# Designing a minibinder for exodeoxyribonuclease 7 small subunit

The target is the exodeoxyribonuclease 7 small subunit from Candidatus Cloacimonadota.

Target sequence: MNPQEINTKISFEEAIQKLESVIDSLNNPAEPLQKLLDLYEEGVNYLNICKQRLSEAEAKVSILDQKLQEQNQTEP

Starting binder: MLSPEERRRRGVERVERAADAFFSALIGYAEDDPEFRRIVEEHRDEVLEAIRSSDRDEELAERMARARARFQRRVREALERERRR

Nothing here comes from a measurement: all structures and outcomes are computed predictions.

## Design 1

R14L+A21F+L26E+R68E alters the starting binder, our first baseline. Binder R14 and R68 form salt bridges with target E13 and E41, respectively. Binder A21 grazes target I23, and binder L26 rests against target L26, L36 and Y40.

With these mutations, the binder is predicted to bind more loosely, and they are dropped. No reliable pose emerges. Lost salt bridges and a carboxylate among hydrophobic residues are plausible causes, but cannot be separated.

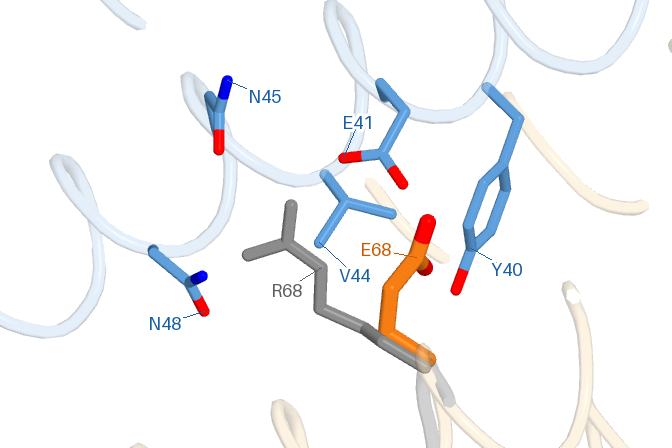
R68E, overlaid on the earlier pose, near target Y40, E41, V44 and N45, with the old side chain gray, the new one orange and target residues blue. Throughout, dashed lines are the polar contacts of just the one model drawn; the text counts only contacts that most of the models share.

## Design 2

V75M replaces a valine in binder helix 3 that contacts target L37.

The predicted grip is no tighter or looser, so valine stays. Methionine also reaches target L36, and binder L79 picks up target L37. Extra contact does not necessarily bring a gain.

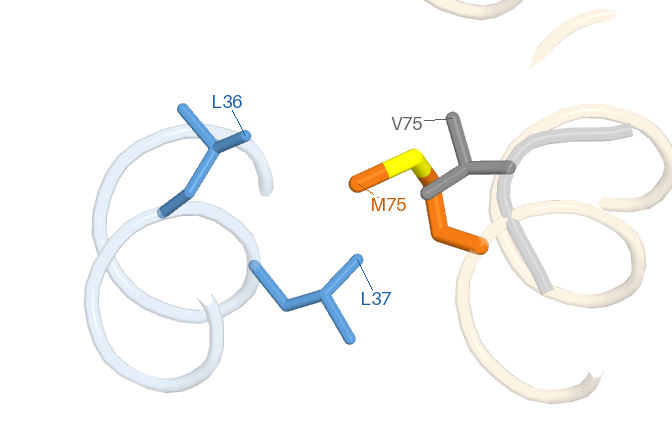
V75M beside target L36 and L37.

## Design 3

In V12A+R14Y+A25T+F36N, the original binder residues meet target L54, E13, L26 and L33, respectively.

Predicted binding is worse than the baseline's, and the set is discarded. The model cannot place the binder reliably. Losing hydrophobic surface and a salt bridge may contribute, though no mutation can be singled out.

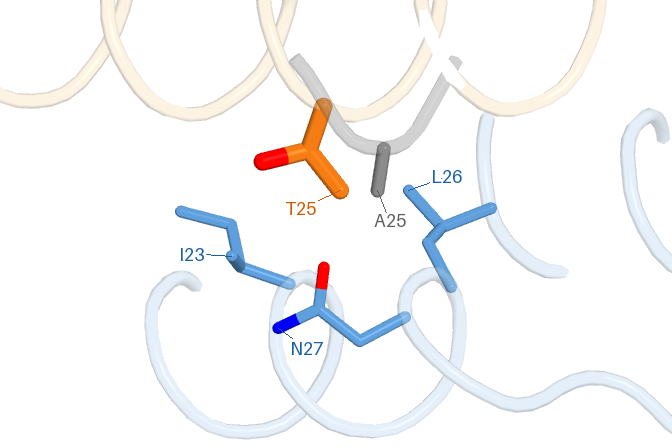
A25T near target I23, L26 and N27.

## Design 4

L60F changes a leucine in binder helix 3 that only brushes target K51.

The binder is now expected to bind more tightly, and this becomes the baseline. F60 lies against target K51. Lysine has a long hydrocarbon stem beneath its charge, which the broader ring probably covers better.

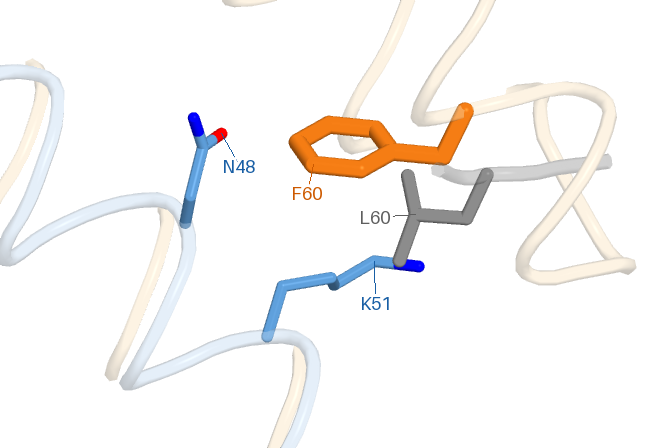
L60F with target N48 and K51.

## Design 5

R7I replaces an arginine early in binder helix 1 that has no persistent target contact.

The modelled grip is tighter, and I7 is kept. Isoleucine meets target V61, probably helping by burying hydrophobic surface that arginine left unused.

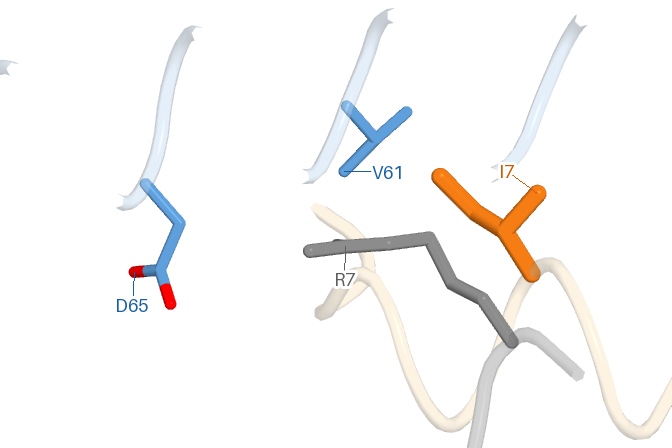
R7I near target V61 and D65.

## Design 6

Y29Q acts late in binder helix 1, where tyrosine hydrogen-bonds to the backbone of target E31 and contacts target L36.

Computed binding is better, and Q29 joins the baseline. Glutamine keeps the L36 contact and hydrogen-bonds instead to the backbone of target L26 and N28, while binder L26 loses touch with target L36. The flexible amide may fit the exposed backbone where the target helix turns into a loop.

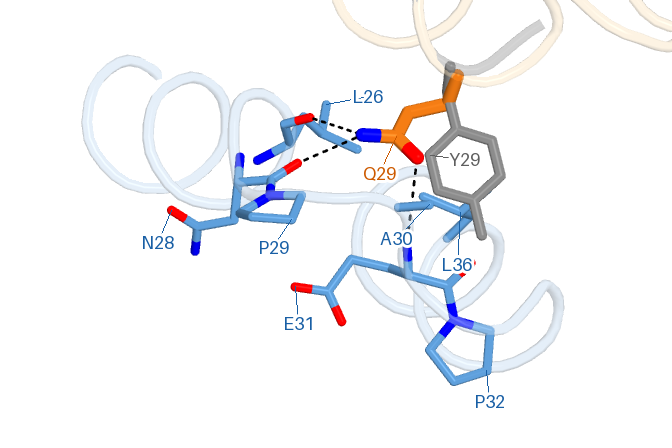
Y29Q with target L26, N28, E31 and L36.

## Design 7

S54T changes a binder loop serine that has marginal contact with target K51.

The binder is predicted to bind as before, so serine remains. T54 makes a backbone hydrogen bond to target K51, with no evident benefit.

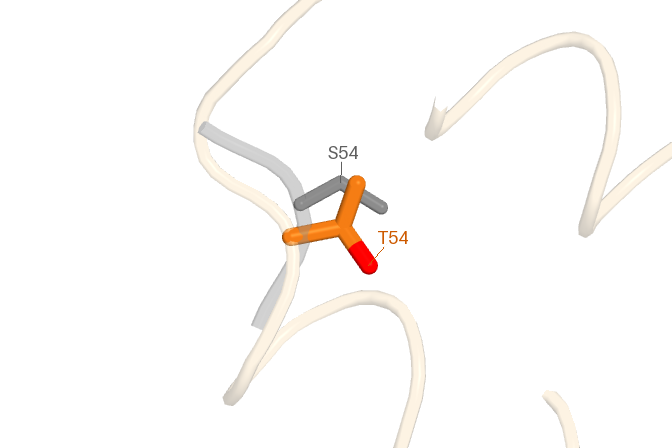
S54T, with no target residue near enough to draw.

## Design 8

P4A replaces a proline at the start of binder helix 1, lying against target V61 and D65.

The expected grip is unchanged, and the baseline stands. Alanine touches target V61 and S62, suggesting that the proline ring is dispensable.

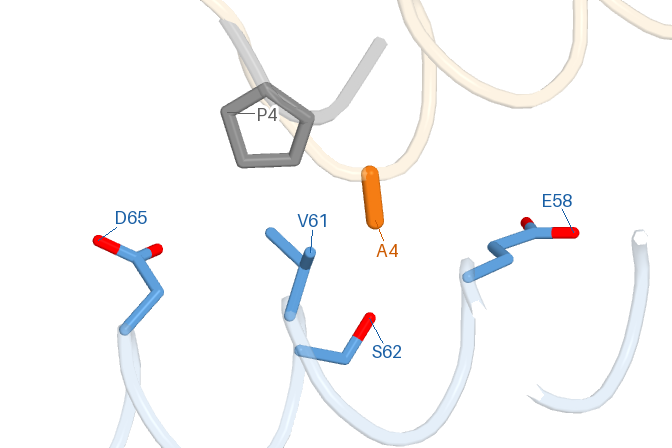
P4A near target V61, S62 and D65.

## Design 9

In P4A+V15I+A21R+R68I, binder P4 starts against target V61 and D65, V15 against target F12, and A21 just within reach of target I23. Binder R68 forms a salt bridge with target E41, hydrogen-bonds to target N45 and contacts target V44.

Predicted binding is better, and all four mutations carry forward. Binder A4 retains target V61, while I15 touches target F12, C50 and K51. Binder R21 leans on target I23 and pairs with target E20. Binder I68 keeps only target V44, and binder Q72 loses its hydrogen bond to target E41.

Fuller packing and the new salt bridge may outweigh the lost polar contacts. P4A alone was neutral, but the other mutations' contributions remain unresolved.

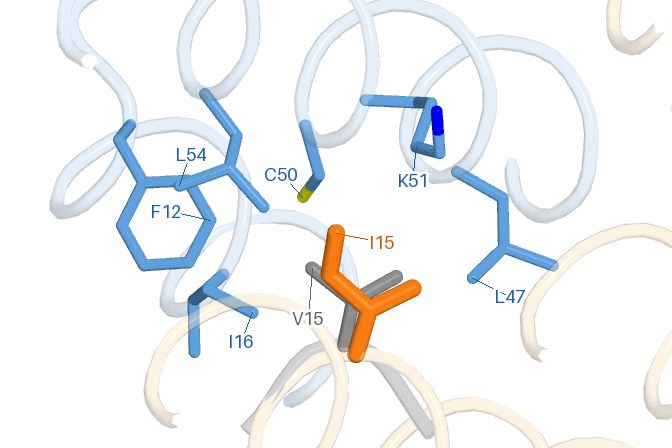
V15I among target F12, L47, C50 and K51.

## Design 10

V12G removes a side chain in binder helix 1 that now only skims target L54.

The binder is expected to bind about as well as before, and valine stays. Glycine's contact is equally faint, so the valine apparently contributes little.

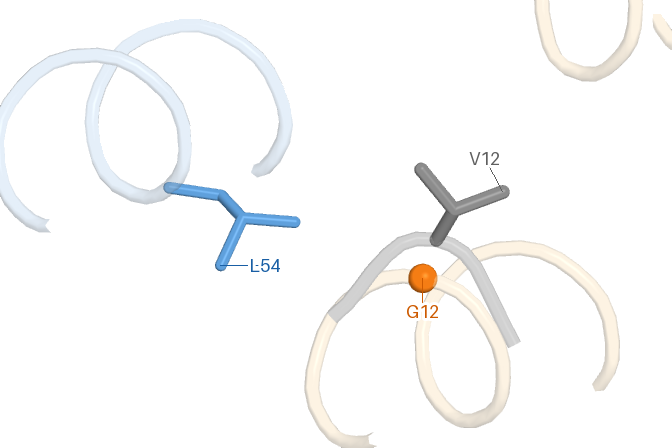
V12G beside target L54.

## Design 11

E41L replaces a glutamate in binder helix 2 with no lasting target contact.

The computed grip holds steady, and the mutation is set aside. Leucine also finds no partner, which probably explains the result, although binder F60 gains contact with target N48.

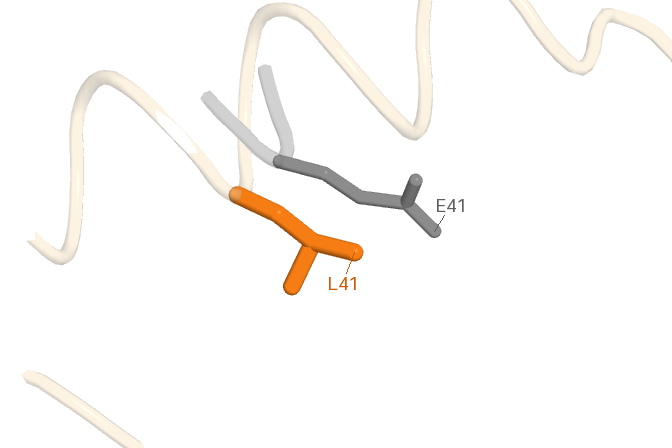
E41L, with no target residue in drawing range.

## Design 12

A4D+A25W+Q29W+V47F changes binder A4, against target V61; A25, against target L26; Q29, which bonds to the target's L26 and N28 backbone and touches L36; and V47, which grazes target L47.

Predicted binding is far worse, so the baseline is retained. No dependable pose is found. Tryptophans one turn apart could crowd the target loop and disrupt the backbone hydrogen bonds, but the other mutations may also matter.

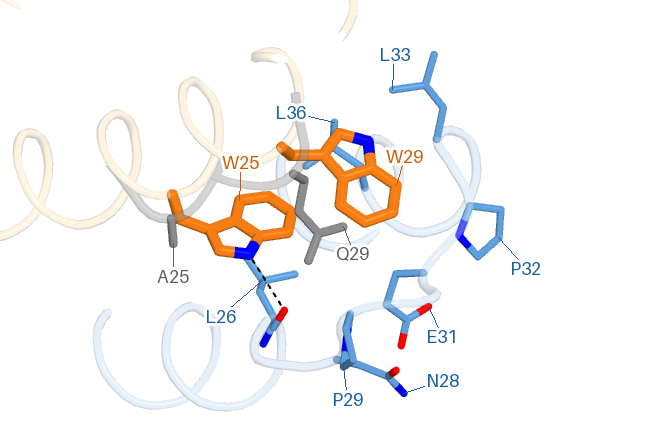
Q29W and A25W near target L26, N28, P29 and L36.

## Design 13

A18L enlarges a residue in binder helix 1 that contacts target L19.

The binder is modelled to bind as before, and alanine stays. Leucine adds target I16 and E20, but binder R21 loses its salt bridge with that glutamate. The gain and loss may cancel.

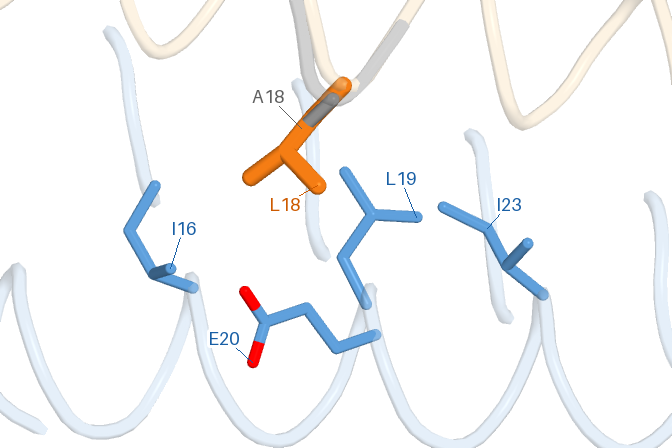
A18L among target I16, L19, E20 and I23.

## Design 14

I51L reshapes a side chain in binder helix 2 that now lightly touches target K51.

The predicted grip is much the same, so isoleucine remains. Leucine's contact is just as slight, consistent with a tolerant position. Binder D57 gains a salt bridge with target K51 without apparent benefit.

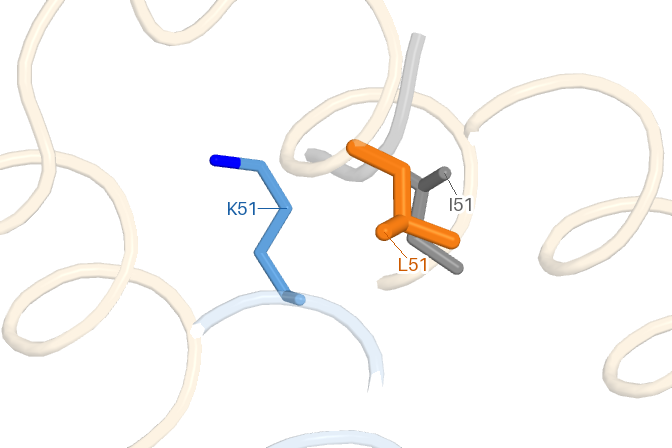
I51L beside target K51.

## Design 15

I7V+V12W+I15W+F22K falls along binder helix 1. Binder I7 meets target V61, V12 skims target L54, and I15 contacts target F12, C50 and K51. Binder F22 nestles among target L19, V22, I23, L26, Y40, G43 and V44.

Computed binding is far worse, and the set is dropped. The complex has no trustworthy pose. Burying lysine in the hydrophobic pocket around binder F22 is a likely cost, as is tryptophan's bulk at position 15, but neither is tested alone.

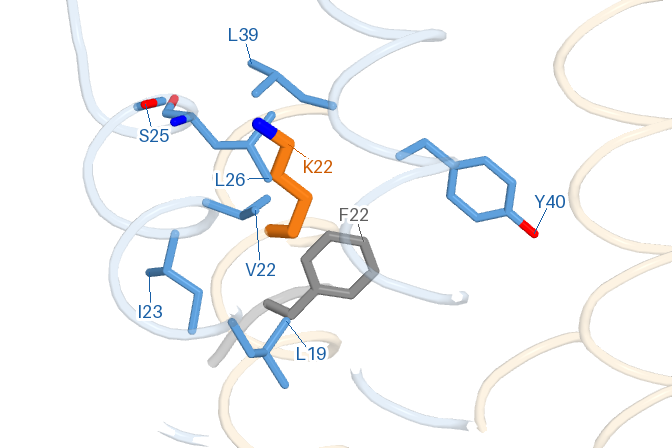
F22K, overlaid on the earlier pose, among target L19, V22, I23, L26 and Y40.

## Design 16

D57T replaces an aspartate in binder helix 3 that hydrogen-bonds to target S55.

The binder is expected to bind as before, and aspartate stays. Threonine preserves the bond, suggesting that the charge is unnecessary. Binder S54 gains a backbone hydrogen bond to target K51, and binder F60 reaches target N48.

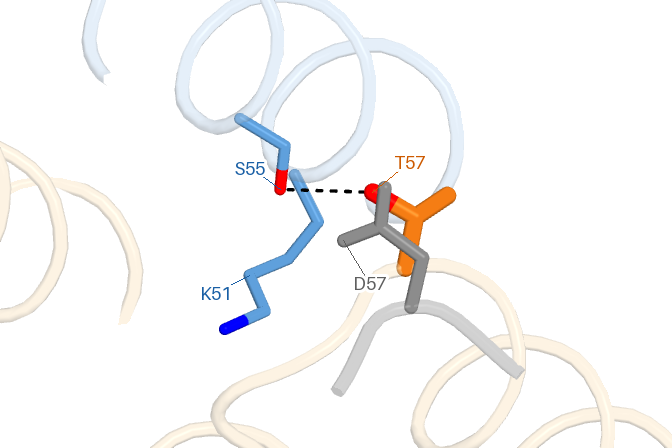
D57T near target K51 and S55.

## Design 17

I15R replaces the binder isoleucine that sits against target F12, C50 and K51.

The predicted grip is far looser, so isoleucine is retained. Arginine contacts target C50, K51 and L54, but loses F12 and brings its positive charge close to that of K51. Lost hydrophobic packing and repulsion probably explain the drop. Elsewhere, binder A4 leaves target V61, and contacts gained by binder L26 and F36 do not compensate.

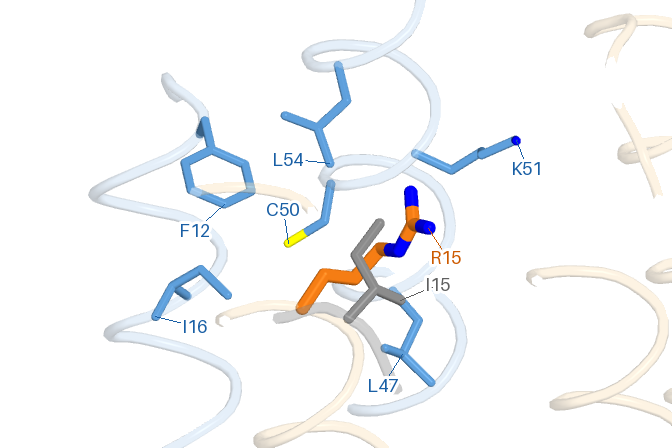
I15R among target F12, C50, K51 and L54.

## The resulting binder

Design 9 is the best overall, carrying P4A+R7I+V15I+A21R+Y29Q+L60F+R68I. Its modelled interface is well defined, and it is predicted to bind far better than the starting binder.

Final sequence: MLSAEEIRRRGVERIERAADRFFSALIGQAEDDPEFRRIVEEHRDEVLEAIRSSDRDEEFAERMARAIARFQRRVREALERERRR

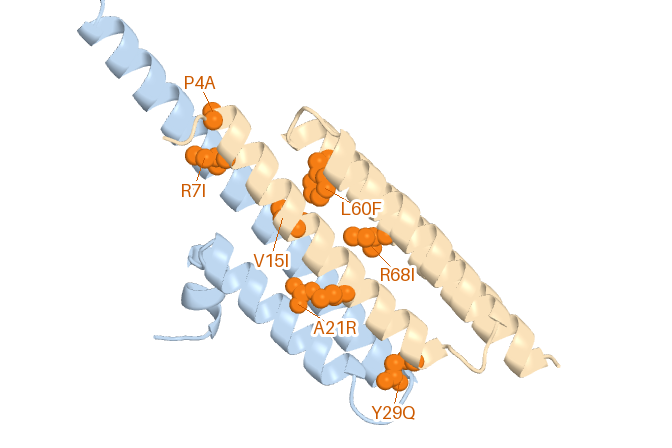
The final complex, with the target pale blue, the binder pale orange and side chains that differ from the start as orange spheres.

## What this target wants

The predictions favor a hydrophobic stripe along binder helix 1: isoleucine at 7 against target V61, a medium hydrophobic residue at 15 against target F12, and phenylalanine at 22 in the pocket between the target helices. The case for F22 rests mainly on its contacts. Binder helix 3 adds F60 against target K51, M64 and I68 against target V44, and F71 against target Y40.

Around this core, the models favor glutamine at binder position 29 for the target's exposed backbone. They also place binder R8, R14 and R21 in salt bridges with target E58, E13 and E20, though none is tested alone. Binder positions 4, 12, 18, 41, 51, 54, 57 and 75 tolerate the single mutations tried, without predicted gain.

The clearest thing to avoid is arginine at binder position 15, beside target K51. Less certainly, the predictions argue against charges at binder positions 22 and 26, and tryptophans at 15, 25 and 29, all tried only in combinations.